Engineer: How does a small helical protein hold on to a surface made mostly of strands, where acidic side chains lie among exposed hydrophobic ones? The target is a bacterial CYTH domain-containing protein, and the binder is a 91-residue minibinder.

Target sequence: MLEIEKRGFLTEKQYNHLLYFLEKNGESLGADDKDVVYYIYPDKLLKAVHNISKGDAKISLKMNKIGTGSVFPETEVFFLEDDFDKIKLIIGEIAKPDKVMEGIQKRKNFIYKDCEFAIKWSKEWNYHFEIEILVKNKNEVNNAEKKLEIIAEELGIKILTENELKEFTKKAEERATKDSSKDTS

Starting binder sequence: MNEELVELIRYILKTHPLYKELLARIVSRAVEKVGSYDLSEEDLKDAGDKFIYIIRRFIKQEYGLSYSAKELSKAAKVIAKDILEELKKKQ

Structure prediction before any mutation:
Amino acid sequence: MLEIEKRGFLTEKQYNHLLYFLEKNGESLGADDKDVVYYIYPDKLLKAVHNISKGDAKISLKMNKIGTGSVFPETEVFFLEDDFDKIKLIIGEIAKPDKVMEGIQKRKNFIYKDCEFAIKWSKEWNYHFEIEILVKNKNEVNNAEKKLEIIAEELGIKILTENELKEFTKKAEERATKDSSKDTS
Amino acid sequence: MNEELVELIRYILKTHPLYKELLARIVSRAVEKVGSYDLSEEDLKDAGDKFIYIIRRFIKQEYGLSYSAKELSKAAKVIAKDILEELKKKQ
């Protein structure tokens, strides 16, 4: 199965409307609200994550290719939430990142018209969404992308182009870096 | 129903006690919220759905396999029911 994932911005009004619409017309899969500690390196991102909606914790590592902007799969290990503070203590004693920051992520998950939606907010990314569909092979990719555009038009939301996603991702990362500098206590 | 997926999740819970404990906690919270071990089909679905995120990521990381949210939701409901029956026996 191949995953086709698209992202887009939402205004606060669009965010609230989309949540209301999906609660009424979709199938809710619950929330994944998280407290996150980010350990930022030039070539990787390490996270300690507490999923307060579901009661788990994890360590997650994402390795970025130099100069590509590509999204790599996360390598992650899960724990009971009971261990989250210990995870932070251990990493805090041994990790030597360029920068440490803390944040909150909000996420609600749905199925609508055989597509999976994530309706999201964080300080760095603001109101945004992800929409995903699985296809069996490459021959189906173009039809699946057309389906996602039709659904986005129906819902009054805009799917970012690849170039727009690159710029959005860059700006979100810049905001994360700057905000952590301001939040030192 | 994707019977292979159900059996894969059963195997994962057997070999990785952490994942079984996570689902048991999810089901226990559902029981507490309802105030009864007589969970409805909708309650079981909702409990199972809270588990699909973590199990999807484990399956993809360990086996390189991807399943739809619909397939995972159906399988996780079955597994949540199994866990509920185990919790009833411990009463």

Analyst: It has to cover the hydrophobic groups without stranding charges away from water or a partner. Every structure and binding effect discussed here is computed, not measured.

Engineer: Each trial changes the running best, initially the starting design. Binder Leu22, in helix 2, rests against target Asp56 and Leu80. Is binding gained or reduced with Leu22Gln?

Analyst: Greatly reduced, by prediction. The variant has no reliable placement on the target, so its contacts can't be read. Glutamine probably fares poorly because it puts a polar amide where leucine covers a hydrophobic neighbour.

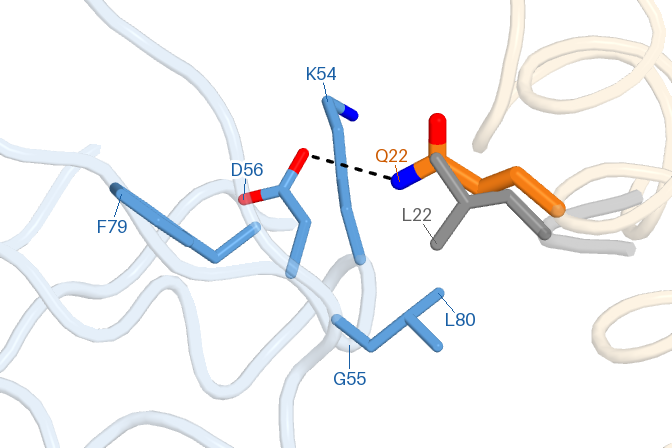
Leu22Gln near target Asp56, Phe79 and Leu80, with the old side chain gray, the new one orange and target residues blue. Only one of the repeated predictions is pictured each time, with dashes for its possible hydrogen bonds; only those that persist from model to model count as bonds in the text.

Engineer: Binder Tyr53, in helix 3, hydrogen-bonds to target Lys58 and lies against Phe78. What happens to binding in the Tyr53Gln variant?

Analyst: It likely goes far down, and the binding geometry becomes uncertain. Glutamine can still form hydrogen bonds, so the missing ingredient may be the ring's broad surface.

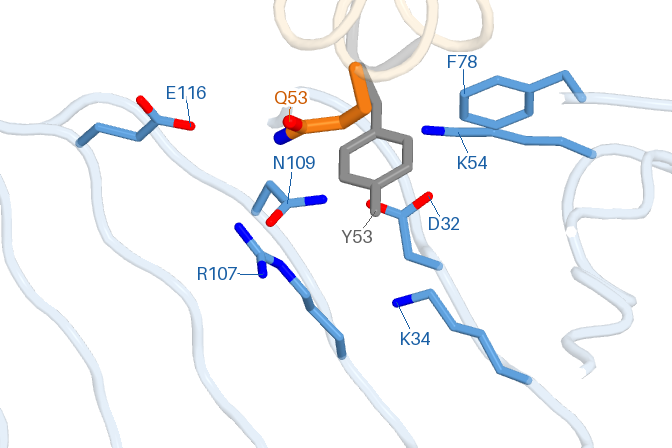
Tyr53Gln with target Phe78, Arg107, Asn109 and Glu116.

Engineer: Binder Glu21, in helix 2, touches target Leu80. Characterise the effect of Glu21Asp on binding.

Analyst: Unfavourable: predicted binding suffers. Asp21 makes no lasting contact, binder Leu18 loses target Phe78 and Phe79, and binder Leu22 loses target Asp56. The charge is the same, so shorter reach or aspartate's weaker helix preference could be responsible.

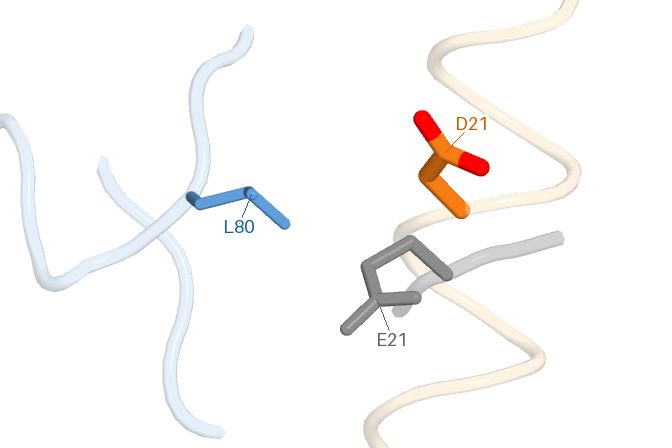
Glu21Asp beside target Leu80.

Engineer: Binder Lys70, in helix 4, forms a salt bridge with Asp114 in a target loop. Is binding gained or reduced with Lys70Phe?

Analyst: Sharply reduced in the prediction. The ring settles against target Ile111, but the salt bridge is gone and binder Leu22 again loses target Asp56. A hydrophobic contact apparently can't replace a flexible, positive side chain at this acidic edge.

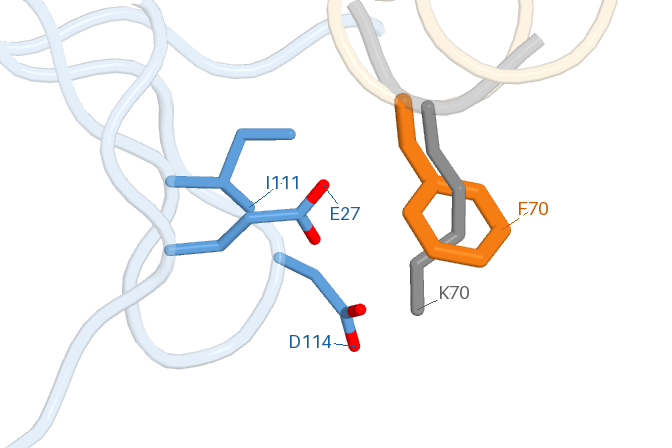
Lys70Phe with target Glu27, Ile111 and Asp114.

Engineer: Binder Tyr67, in a loop, only grazes target Leu134. What happens to binding in the Tyr67Phe variant?

Analyst: It likely drops a long way. Phe67 grazes Leu134 just as tyrosine does, so the contacts don't explain the cost of removing the hydroxyl.

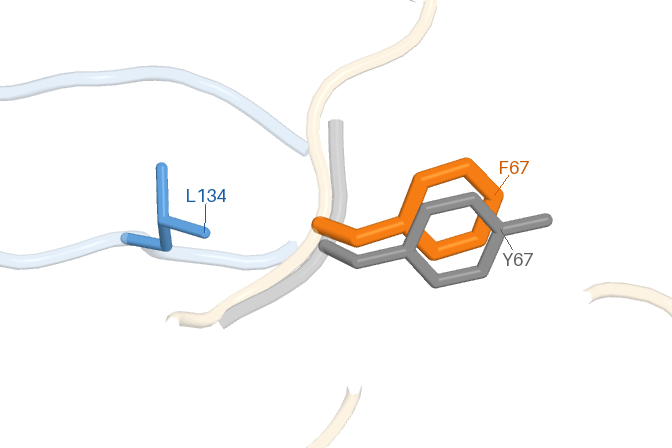
Tyr67Phe beside target Leu134.

Engineer: Binder Arg25, in helix 2, lies against target Leu80 and forms a salt bridge with Asp82. Characterise the effect of Arg25Tyr.

Analyst: Very unfavourable: modelled binding suffers badly, and no trustworthy arrangement emerges. Arginine offers a carbon stem for the leucine and a positive tip for the aspartate. Tyrosine presumably can't do both jobs.

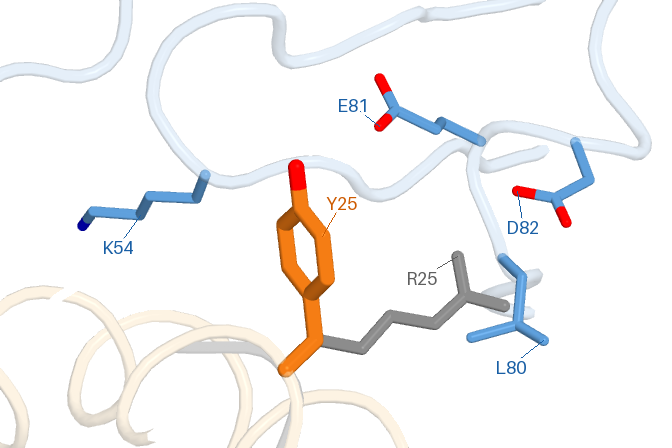
Arg25Tyr laid onto the earlier design's pose, with target Leu80, Glu81 and Asp82.

Engineer: Binder Lys45, in helix 3, lies along target Glu27 and pairs with its charge. Is binding gained or reduced with Lys45His?

Analyst: Predicted binding is much reduced. His45, shorter and mostly neutral, holds no stable contact. Elsewhere, binder Arg56 gains a salt bridge to target Glu132, the binder's Ala69 backbone bonds to target Glu116, and binder Lys70 meets target Ile111. But binder Leu18 loses target Phe78 and Phe79, and binder Glu21 loses target Leu80. Losing the charge pair may let the whole binder shift.

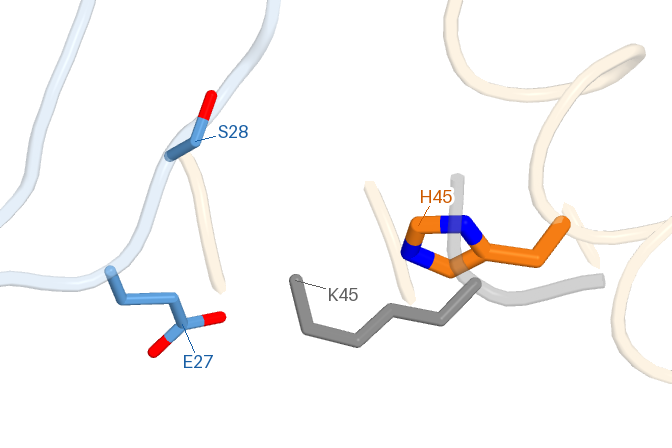
Lys45His with target Glu27 and Ser28.

Engineer: Binder Lys60, in helix 3, makes a salt bridge with target Glu3. What happens to binding in the Lys60Leu variant?

Analyst: It likely falls steeply, with no dependable model of the complex. Leucine would leave that glutamate without its positive partner, a plausible cause.

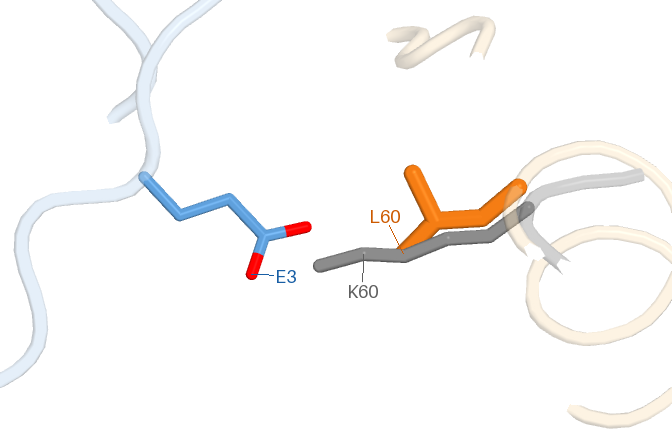
Lys60Leu laid onto the earlier design's pose, beside target Glu3.

Engineer: Binder Arg29, in helix 2, just brushes target Lys54 and Gly55. Characterise the effect of Arg29Gln.

Analyst: Unfavourable: binding is expected to suffer. Gln29 has no persistent contact. So light a touch explains little, though arginine's length and charge may suit this generally acidic face.

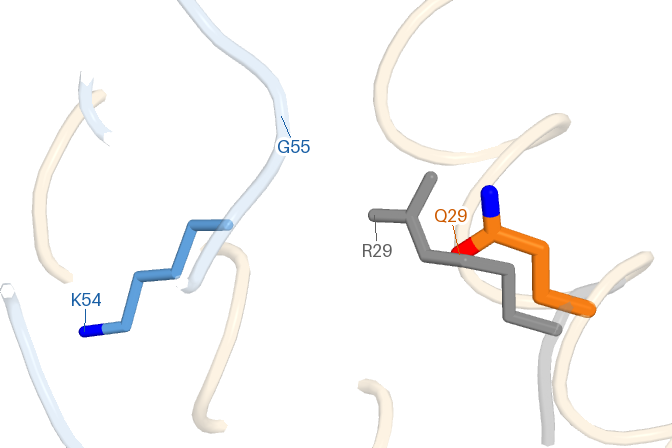
Arg29Gln with target Lys54 and Gly55.

Engineer: Back to binder Arg25, with its contacts to target Leu80 and Asp82. Is binding gained or reduced with Arg25Gln?

Analyst: Reduced in the prediction, though less than with tyrosine. Gln25 scarcely reaches Leu80 and has no salt bridge. Binder Arg29 and Lys45 gain hydrogen bonds to the target backbone at Gly55 and Ser28, respectively, while binder Leu18 loses target Phe78 and Phe79 and binder Leu22 loses target Asp56. Both replacements remove the positive charge, which suggests that the pairing with Asp82 matters.

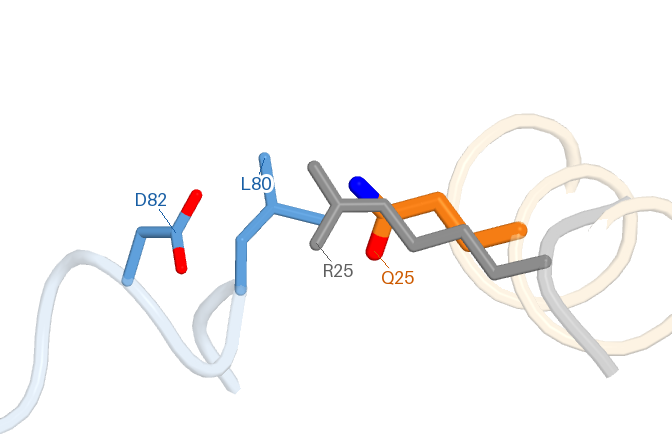
Arg25Gln with target Leu80 and Asp82.

Engineer: Binder Arg57, in helix 3, forms salt bridges with target Glu74 and Glu76, presses against Glu76 and Phe78, and sits near the like charge of Lys58. What happens to binding in the Arg57Ser variant?

Analyst: It likely goes up, and this becomes the running best. Ser57 hydrogen-bonds to Glu76 and still touches Phe78. Binder Tyr53 trades target Lys58 and Phe78 for contact with Asn109 and a hydrogen bond to Glu116. Binder Lys45 gains a bond to the target's Ser28 backbone, while binder Leu18 loses target Phe78. Relief from repulsion and crowding may outweigh the lost salt bridges.

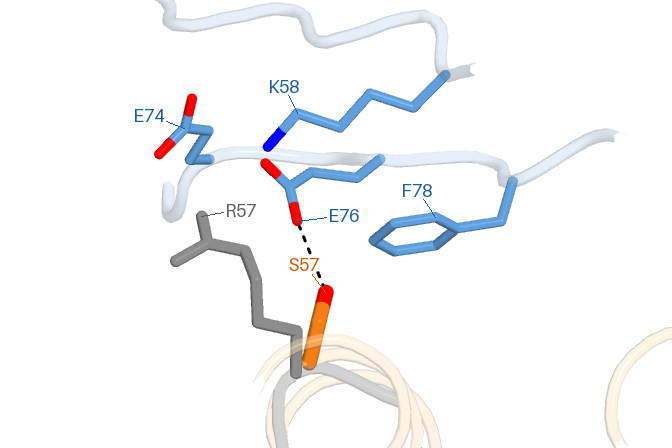
Arg57Ser with target Lys58, Glu74, Glu76 and Phe78.

Engineer: With Ser57 carried forward, binder Tyr53 touches target Asn109 and Glu116, hydrogen-bonding to the latter. Characterise the effect of Tyr53Phe.

Analyst: Neutral: predicted binding is essentially unaltered, so tyrosine stays. Phe53 keeps Asn109 but loses Glu116, which gains a hydrogen bond from the binder's Ala69 backbone. Taken with the glutamine result, this suggests that the ring matters more than the hydroxyl, although the two trials start from different designs.

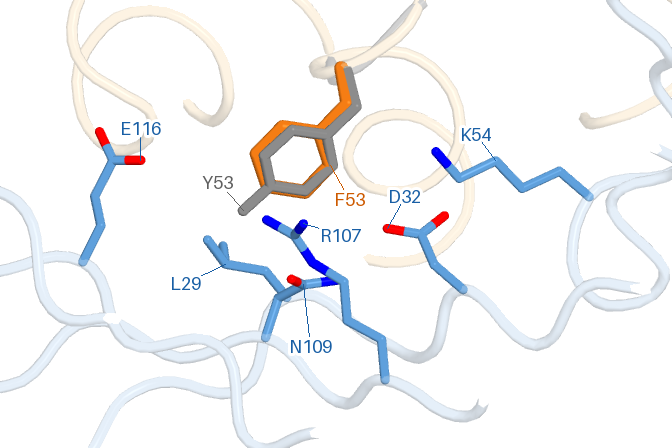
Tyr53Phe with target Arg107, Asn109 and Glu116.

Engineer: Binder Arg56, in helix 3, forms a salt bridge with target Glu116 but lies close to the positive Arg107. Is binding gained or reduced with Arg56Asp?

Analyst: Heavily reduced, by prediction, and the binder finds no convincing position. Aspartate might suit Arg107, but it would probably face repulsion from target Glu116 and nearby Glu132. A like-charged neighbour is not reason enough to reverse a charge.

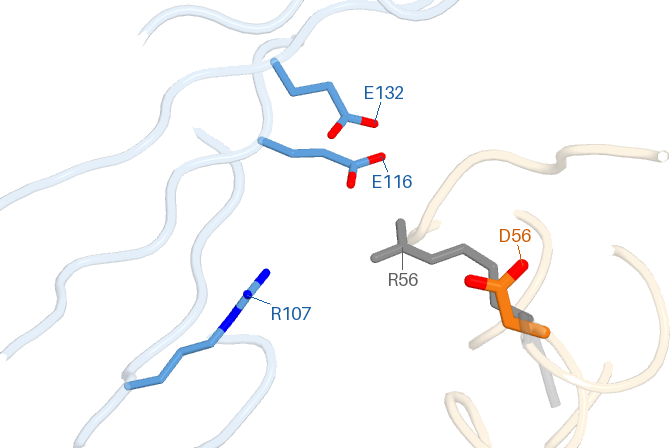
Arg56Asp with target Arg107, Glu116 and Glu132.

Engineer: Binder Ile26, in helix 2, makes only glancing contact with target Lys54. What happens to binding in the Ile26Met variant?

Analyst: It likely rises, and Met26 joins Ser57 in the running best. Methionine lightly touches both Lys54 and Asp56 on the target. Its longer, unbranched chain may fit this space or the helix better, but such faint contacts don't establish the cause.

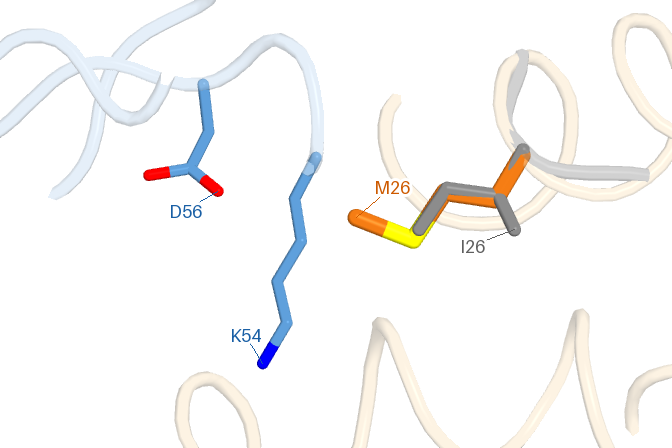
Ile26Met with target Lys54 and Asp56.

Engineer: In that design, binder Lys60 still pairs with target Glu3. Characterise the effect of Lys60Arg.

Analyst: Neutral: computed binding is about the same, and lysine stays. Arg60 keeps the salt bridge. Given the loss with leucine, the position seems to need a long, positive side chain, and either kind serves.

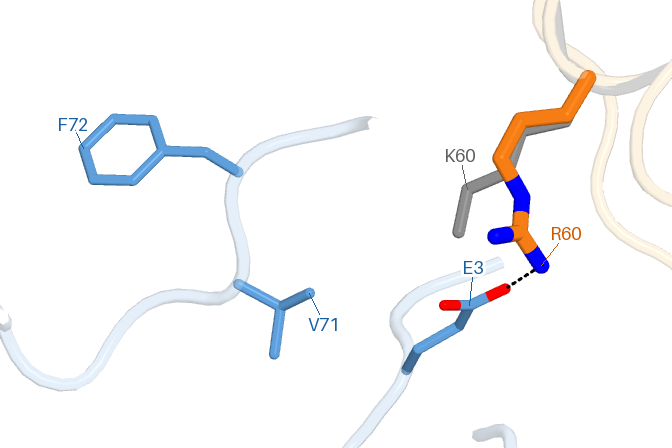
Lys60Arg with target Glu3, Val71 and Phe72.

Engineer: Binder Ser66, in a loop, hydrogen-bonds to target Glu3. Is binding gained or reduced with Ser66Val?

Analyst: Neither; it's predicted to be about unchanged, so serine stays. Val66 gives up the hydrogen bond and nestles against target Glu3 and Leu134. The added packing may offset the lost bond.

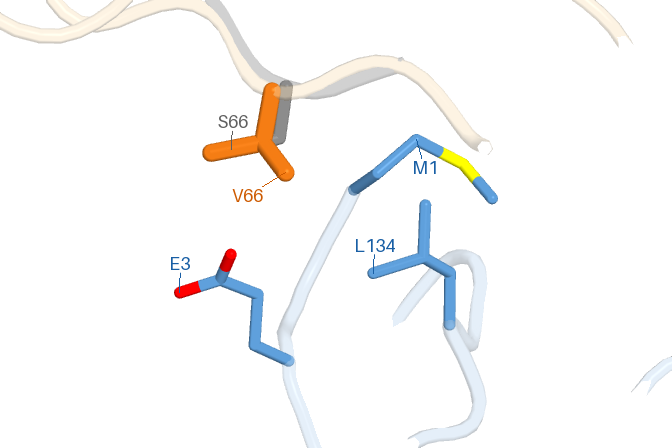
Ser66Val with target Met1, Glu3 and Leu134.

Engineer: Which design comes out best overall?

Analyst: The Ile26Met/Arg57Ser variant. It is predicted to bind far better than the start, and its modelled interface is confident.

Final binder sequence: MNEELVELIRYILKTHPLYKELLARMVSRAVEKVGSYDLSEEDLKDAGDKFIYIIRSFIKQEYGLSYSAKELSKAAKVIAKDILEELKKKQ

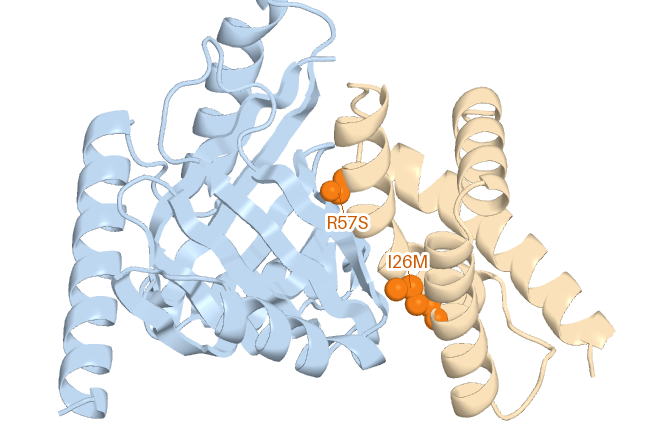
The final complex, with the target pale blue, the binder pale orange and the side chains that differ from the start as orange spheres.

Engineer: So what does this target want from a binder?

Analyst: The predictions favour a hydrophobic patch supported by well-placed positive charges. Binder Leu18, Leu22 and the stem of Glu21 gather around target Leu80, while binder Ile54 and Ser57 meet target Phe78. Binder position 53 appears to need an aromatic ring, 57 does better with small, polar serine than with arginine, and 26 prefers methionine to isoleucine.

Long, positive side chains are favoured at binder positions 25, 45, 56 and 60, facing target Asp82, Glu27, Glu116 and Glu3, respectively. Binder Arg29 also merits keeping, and in the final model it pairs with target Glu81. So do binder Tyr67, for unclear reasons, and Lys70, although it ends up against target Ile111 without its original salt bridge. Position 66 accepts serine or valine.

The predictions argue against making position 22 polar, shortening 21, or removing or reversing those positive charges. Salt bridges still need judging in their surroundings, since the binder is predicted to do better without the arginine that makes them beside target Lys58.